# Tuning a nanobody against a coral crystallin domain

The target is a beta/gamma crystallin "Greek key" domain-containing protein from the coral family Acroporidae, possibly just one domain of it.

Target sequence: MSLILHDTRGASKDFQDSVTDLRSIATFVKASVREGTWIFYKFKDFNNTTNNKQTWRKVVKPGKDEVDISDFNGSVFLLPQKSEGIVLFQHAHYGGPSRYYNDHCDDVNPDFPHETLAGASSAIIFGGTFEVFTEVAGGGESSTLTESEYPTPEAMKVVTHKIRSIRKTR

The binder is a nanobody, starting from this sequence: QLQLVESGGGLVQAGGSMRLSCAASRNISLYLMGWHRQAPGKQRELVAKIIFDTTYYADSVKGRFTISRDNTKNTVYLQMNSLKVEDTAVYYCAAEDFLGFKDYWGQGTQVTVSS

The predicted pose of the binder on its target:
Amino acid sequence: MSLILHDTRGASKDFQDSVTDLRSIATFVKASVREGTWIFYKFKDFNNTTNNKQTWRKVVKPGKDEVDISDFNGSVFLLPQKSEGIVLFQHAHYGGPSRYYNDHCDDVNPDFPHETLAGASSAIIFGGTFEVFTEVAGGGESSTLTESEYPTPEAMKVVTHKIRSIRKTR
Amino acid sequence: QLQLVESGGGLVQAGGSMRLSCAASRNISLYLMGWHRQAPGKQRELVAKIIFDTTYYADSVKGRFTISRDNTKNTVYLQMNSLKVEDTAVYYCAAEDFLGFKDYWGQGTQVTVSS
């Protein structure tokens, strides 16, 4: 049992994986996280939009206290429970489609279906070291990222560009 | 285990239309759903993908084909319009889990476009 959510009436429901539309189940307002890292989003489908804001998502790790999620009860995403790897997100602030990697990728675009957007705009690294690149096959601007949360291209030090390829270096 | 079953294929005249369906055995909201095709003697190629409301189309079908999904029916559709002889292929429904750990494939449905 990884996640317990409580609705406005105090009723609880257990969750073991991501949910793309929490509002279709209930209006949840509190969360108890016992295992895993969960990202709560204001809107459904993990804030699948290009205009994401820091105030529209909340990263929650295991703890004893209940967490207020009344402003983040649209959807919830469970990060992979792996010791190493990177998750790339199509939109800033961990929004939209995502993909886990633990090896090289010369072009991430096939993993992110969007006719007008290319590449990834945010990342979370659990362990290992990755180089990220703004062009395919290790081209363009580059940055070396270690275990951390990178909510924007600026945080990844690839200002205003999307990630198109990655290389695992350690 | 996710199971995928395609239907709707068959014979159609060039310039005609056809709709393929892919029924999934469980909820597909967390899957990147897609259609691929393989013509005789050719490699399998991507036709279209969808996750949430986001879509992608191969250049060869853009403007003619439309992918859509109905999560309440666990079904993905491919509406094929203005069909050409070169669209003749076996069409496969595919699902890739959200994070890319595992792929699932249907058995395929034949589409034959006659001139």

The site spans target strands carrying F77 and S98 to Y100, plus surrounding loops that include T20, D45, F46, N48, P97 and P113. It mixes nonpolar rings with polar and charged groups, and the nanobody meets it with three loops, CDR1 to CDR3. Numbering is sequential along each chain, not an antibody scheme.

All structures and effects on binding here are computed predictions, not measurements. Each candidate is compared with the parent sequence, the best design so far, and its mutations carry forward only if it scores higher.

## 1. What does F52H do in CDR2?

The binder's F52 rests against target D45, F46, N48, G96 and P97. With histidine there, the candidate scores far below the parent sequence. No reliable pose emerges, but a smaller, more polar ring probably suits this partly nonpolar patch poorly.

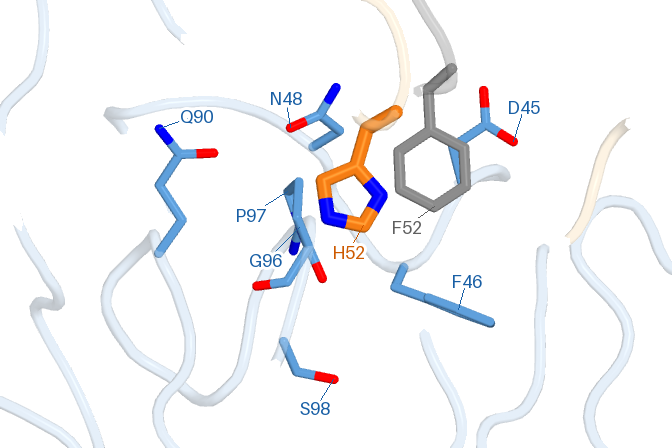
F52H is overlaid on the parent's pose, with the old side chain gray, the new one orange and target residues, including F46 and P97, blue. Dashes in these pictures mark polar contacts in a single prediction; the description keeps to bonds found in a majority of the models.

## 2. How does L99Y fare in CDR3?

The binder's L99 touches target F77, P80, R99 and Y100, and its backbone hydrogen-bonds to the last two. Tyrosine scores about the same. It keeps the contacts with target F77 and P80 and bonds to the backbone of target L78, perhaps an even trade.

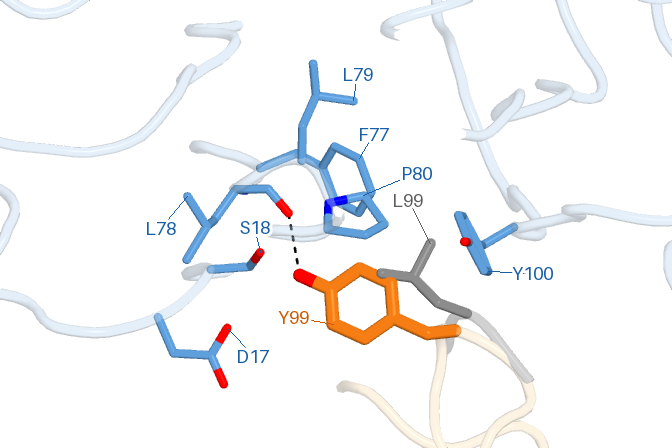
L99Y is shown with target F77, L78, P80 and Y100.

## 3. Does T55R make a difference?

T55, in the binder's CDR2, only grazes target H114 and E115. Arginine leaves predicted binding essentially unchanged. It merely brushes target E115, so the opposite charges apparently form no useful pair.

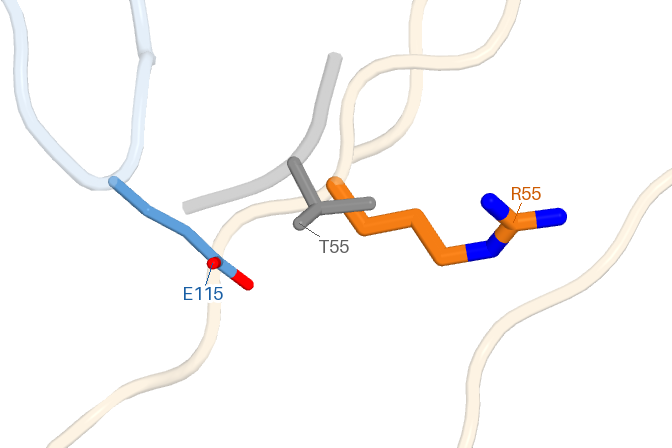
T55R appears beside target E115.

## 4. What happens with F52N and F98H?

Both binder phenylalanines touch target F46 and P97, and F98, in CDR3, also meets target F77 and S98. Replacing the two is expected to hurt badly. The complex cannot be placed with confidence, plausibly because two large nonpolar surfaces have turned polar.

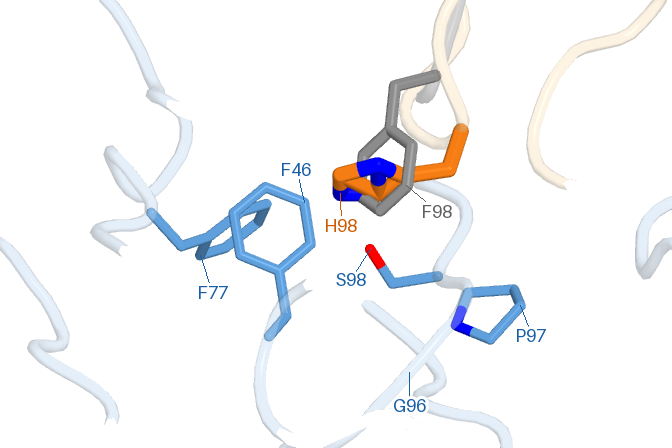
F98H is shown with target F46, F77, P97 and S98.

## 5. What do F98I and L99G do together?

These binder neighbors cover a target patch that includes F46, F77, P80 and Y100. The candidate scores below the parent sequence. I98 retains only target F77, G99 hardly reaches the surface, and binder F101 leaves target K82. Reduced packing is the likely cost, though neither mutation is tested alone.

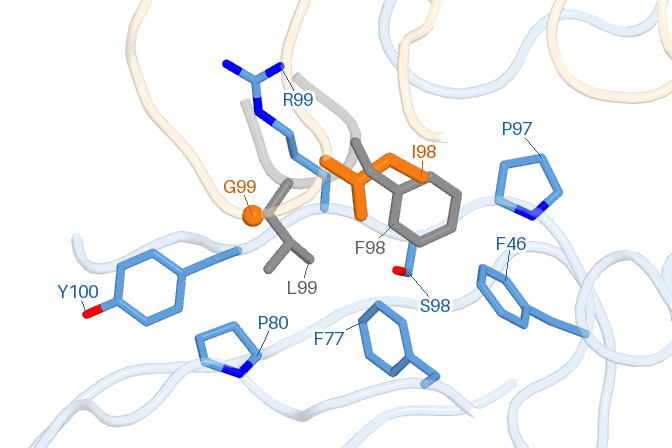
F98I and L99G appear with target F46, F77, P80 and Y100.

## 6. Where does T54N lead?

In CDR2, the binder's T54 hydrogen-bonds to target N48 and lies against target H114. Asparagine scores above the parent sequence and is carried forward. It keeps the N48 bond, adds bonds to target Q90 and the backbone of target P113, and rests on that proline. Its amide both donates and accepts hydrogen bonds, which probably suits this polar cluster.

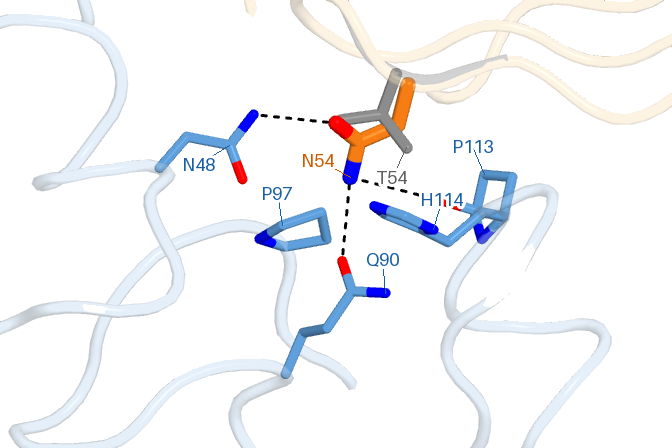
T54N is shown with target N48, Q90, P113 and H114.

## 7. What comes of T55L with Y57H?

The binder's T55 skims target P113 to E115, and its Y57 just reaches E115. The pair scores level with the parent sequence and is not kept. L55 makes backbone hydrogen bonds with target H114 and E115, H57 bonds to E115, and binder F52 gains target T20. These added contacts do not explain the flat result.

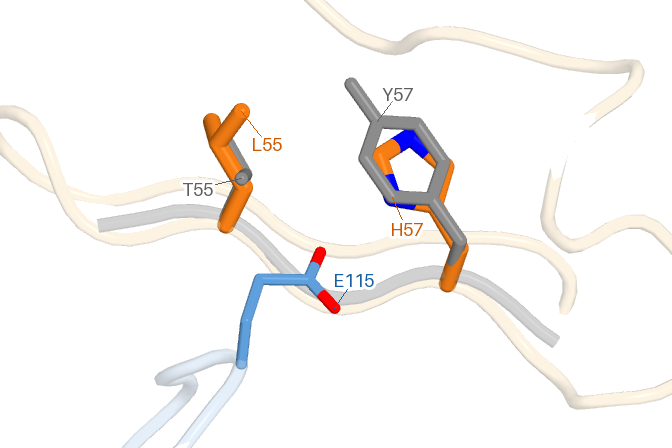
T55L and Y57H appear beside target E115.

## 8. How do N54R and F101L compare?

The binder's N54 bonds to target N48, Q90 and P113, while its F101, in CDR3, leans on target P80, K82 and Y100. This candidate falls far below the parent sequence. R54 only rests against target H114, and L101 scarcely meets K82. Losing the hydrogen bonds may matter most, but the effects are not separated.

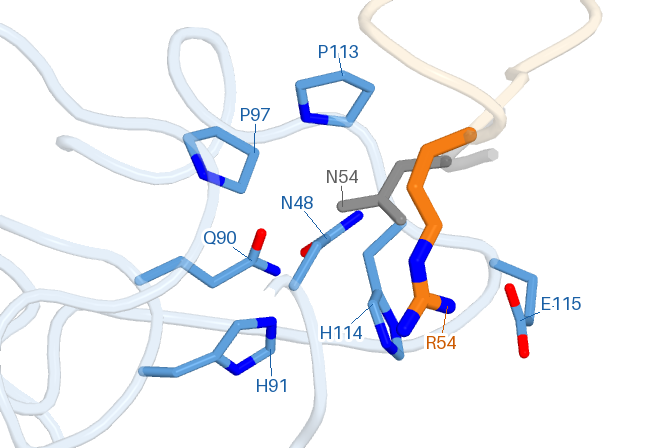
N54R is shown with target N48, Q90, P113 and H114.

## 9. What is the effect of K49M?

At the start of CDR2, the binder's K49 hydrogen-bonds to the backbone of target P110. Methionine is expected to hurt greatly. It touches target P113 but cannot make that bond, and binder D53 now sits near the similarly negative target D45. Lysine's charged tip seems to supply something that nonpolar contact cannot.

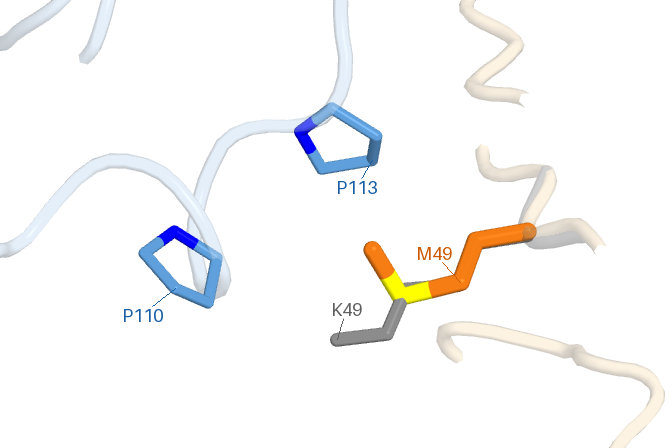
K49M appears with target P110 and P113.

## 10. What if K49Y accompanies F101W?

The binder's K49 holds the backbone of target P110, and its F101 lies on target P80, K82 and Y100. With both mutated, the design scores far below the parent sequence. Its pose is too uncertain to read. Losing lysine's bond would fit the K49M result, though the bulkier rings could also interfere.

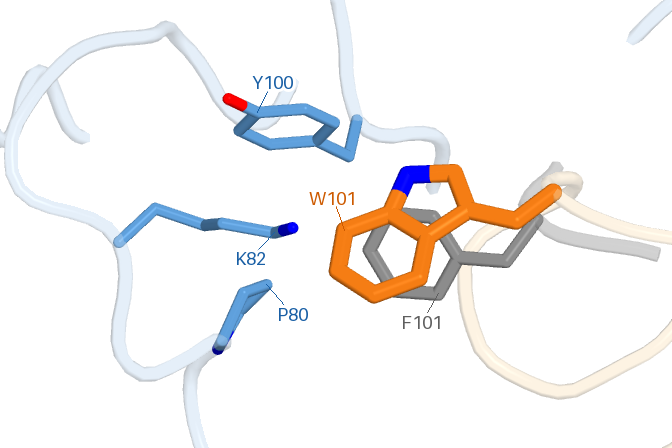
F101W is overlaid on the parent's pose near target P80, K82 and Y100.

## 11. How do L30D and F52M play out?

The binder's L30, in CDR1, touches target S18, T20 and F46, sharing F46 with binder F52. A large loss in binding is predicted. D30 brings negative charge close to target D17, M52 loses target N48, and CDR3 gives up several contacts. Repulsion and poorer packing may both contribute.

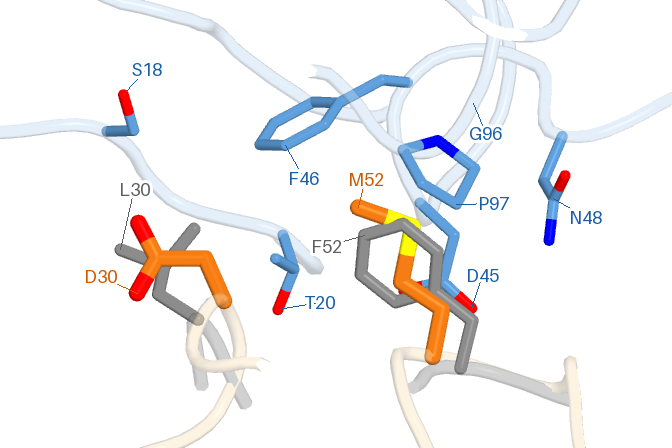
F52M and L30D are shown with target S18, T20, F46 and N48.

## 12. What follows from L32I and Y56S?

The binder's L32, in CDR1, and Y56, in CDR2, both touch target P113. Together the mutations are expected to help, and both join the parent sequence. Each new residue keeps P113, and I32 adds target D111. Binder K49 also gains target P113 and binder F52 gains target T20, although binder D53 nears target D45. Less bulk around the proline may let the loops settle closer.

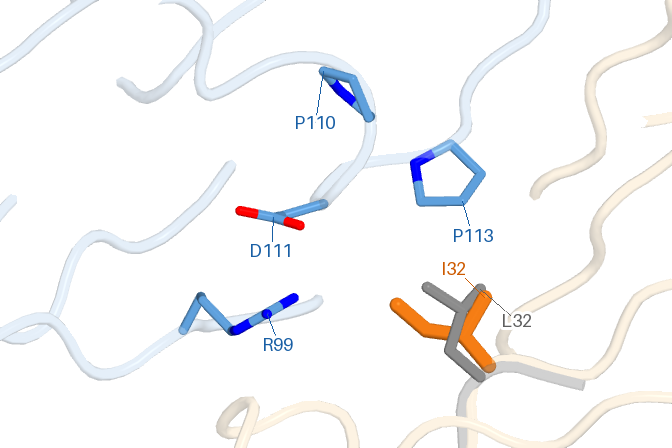
L32I appears with target P110, D111 and P113.

## 13. What do N54L and F98V change?

The binder's N54 bonds to target N48, Q90 and P113, and its F98 now touches target F46, F77 and S98. The result scores far below the parent sequence. L54 still meets the surface but makes none of those bonds. V98 gains a backbone bond with target Y100 yet loses F46, and binder F101 leaves target K82 and Y100. As with N54R, the missing amide is a plausible cause.

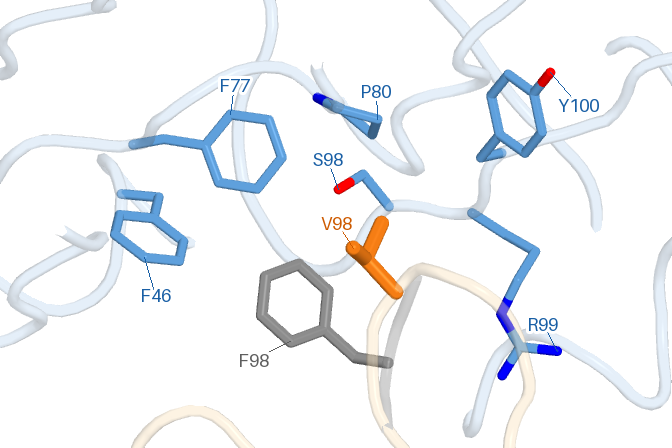
F98V is shown with target F46, F77, S98 and Y100.

## 14. How does F52H behave alongside S29N?

The binder's S29, in CDR1, hydrogen-bonds to target T20, which binder F52 also touches along with its patch around target F46. This pairing is expected to hurt severely. No dependable pose results, as with F52H alone, so histidine could account for the drop without any contribution from S29N.

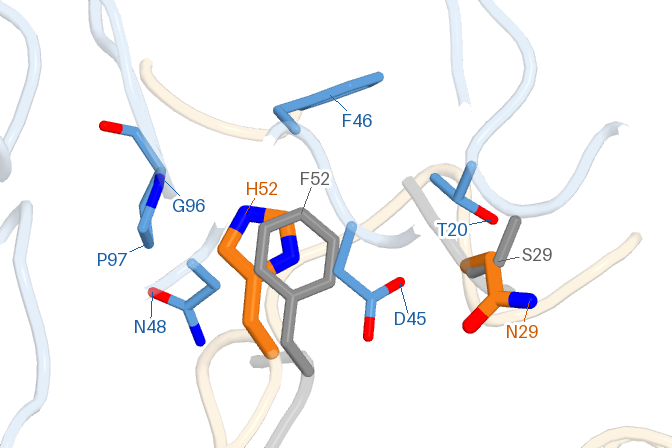
F52H and S29N are overlaid on the parent's pose near target T20, F46 and P97.

## 15. Do I32V and D103P alter the picture?

The binder's I32 touches target D111 and P113, while its D103, in CDR3, has no consistent target contact. The candidate scores above the parent sequence, and both mutations are kept. V32 touches only P113, P103 likewise has no steady partner, and binder F101 loses target K82 and Y100. The contacts do not explain the gain; proline might favor a useful loop shape.

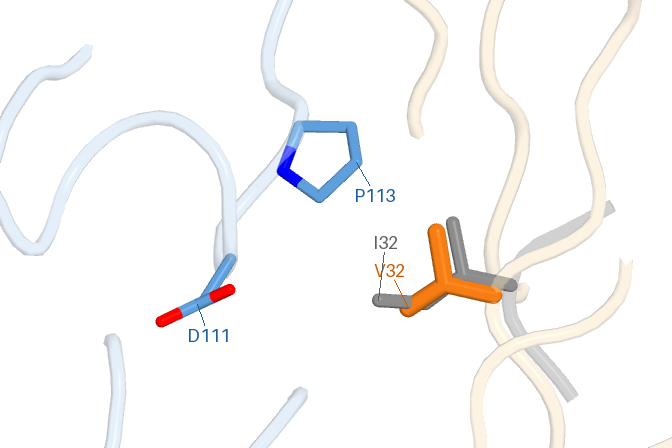
I32V appears with target D111 and P113.

## 16. What about F52L with T55E?

The binder's F52 spans target T20, D45, F46, N48, G96 and P97, and its T55 now hydrogen-bonds to target E115. The pair scores far below the parent sequence. L52 loses T20, E55 keeps only a backbone bond to E115, and binder V32 leaves target P113. Leucine may be a poor substitute for a flat ring, and the two glutamates may repel.

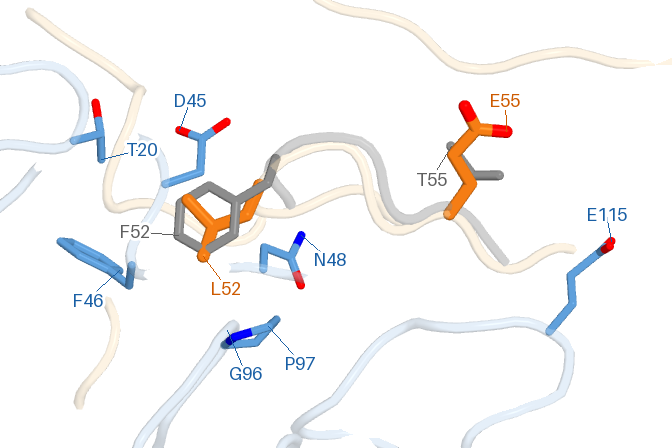
F52L and T55E are shown with target T20, F46, P97 and E115.

## 17. Where do S56G and L99I land?

The binder's S56 rests on target P113, and its L99 now lies against only target Y100. These mutations are expected to hurt. I99 adds target P80, but G56 hardly reaches P113 and binder N54 loses target H114. Glycine may loosen CDR2, although isoleucine could share the responsibility.

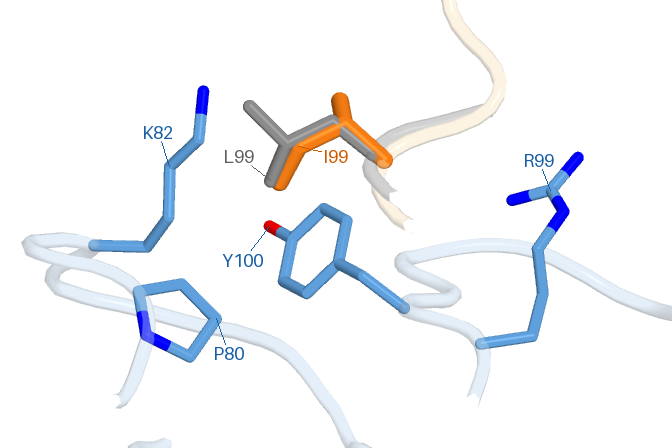
L99I appears with target P80, K82, R99 and Y100.

## What does this target want from a binder?

The best design is candidate 15, which scores far above the start and has a confidently predicted interface. It carries L32V (by way of isoleucine), T54N, Y56S and D103P.

Final sequence: QLQLVESGGGLVQAGGSMRLSCAASRNISLYVMGWHRQAPGKQRELVAKIIFDNTSYADSVKGRFTISRDNTKNTVYLQMNSLKVEDTAVYYCAAEDFLGFKPYWGQGTQVTVSS

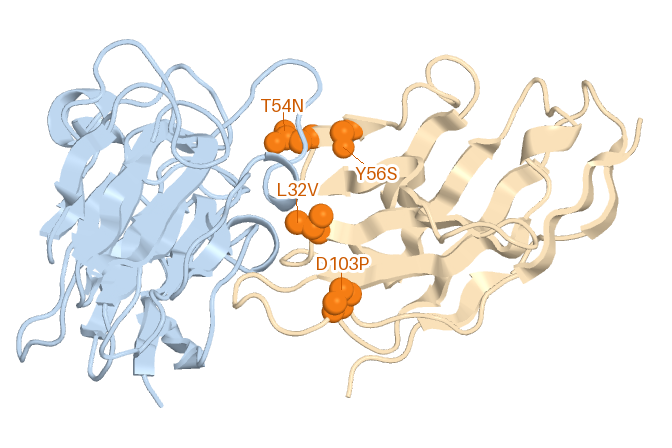
The final complex shows the target in pale blue and the binder in pale orange, with side chains that differ from the start as orange spheres.

The predictions favor phenylalanine at binder position 52, against target F46 and P97, and at binder position 98, against target F77 and the strand through Y100. Every candidate replacing either scores lower, though only F52H is tested alone. Binder L30 extends this nonpolar contact, and binder position 99 accepts leucine or tyrosine.

They also favor precisely placed polar groups on the binder: lysine at 49 for the backbone of target P110, and asparagine at 54 for target N48, Q90 and the P113 backbone. Single mutations support both. Compact binder residues at 32 and 56 appear to suit target P113, but they, like proline at binder position 103, are supported only by paired changes.

The predictions argue against shrinking the binder's two central rings or making them polar, and against removing the hydrogen bonds at its positions 49 and 54. More tentatively, they disfavor glycine where a side chain meets the target, and new acidic residues near target D17 or E115.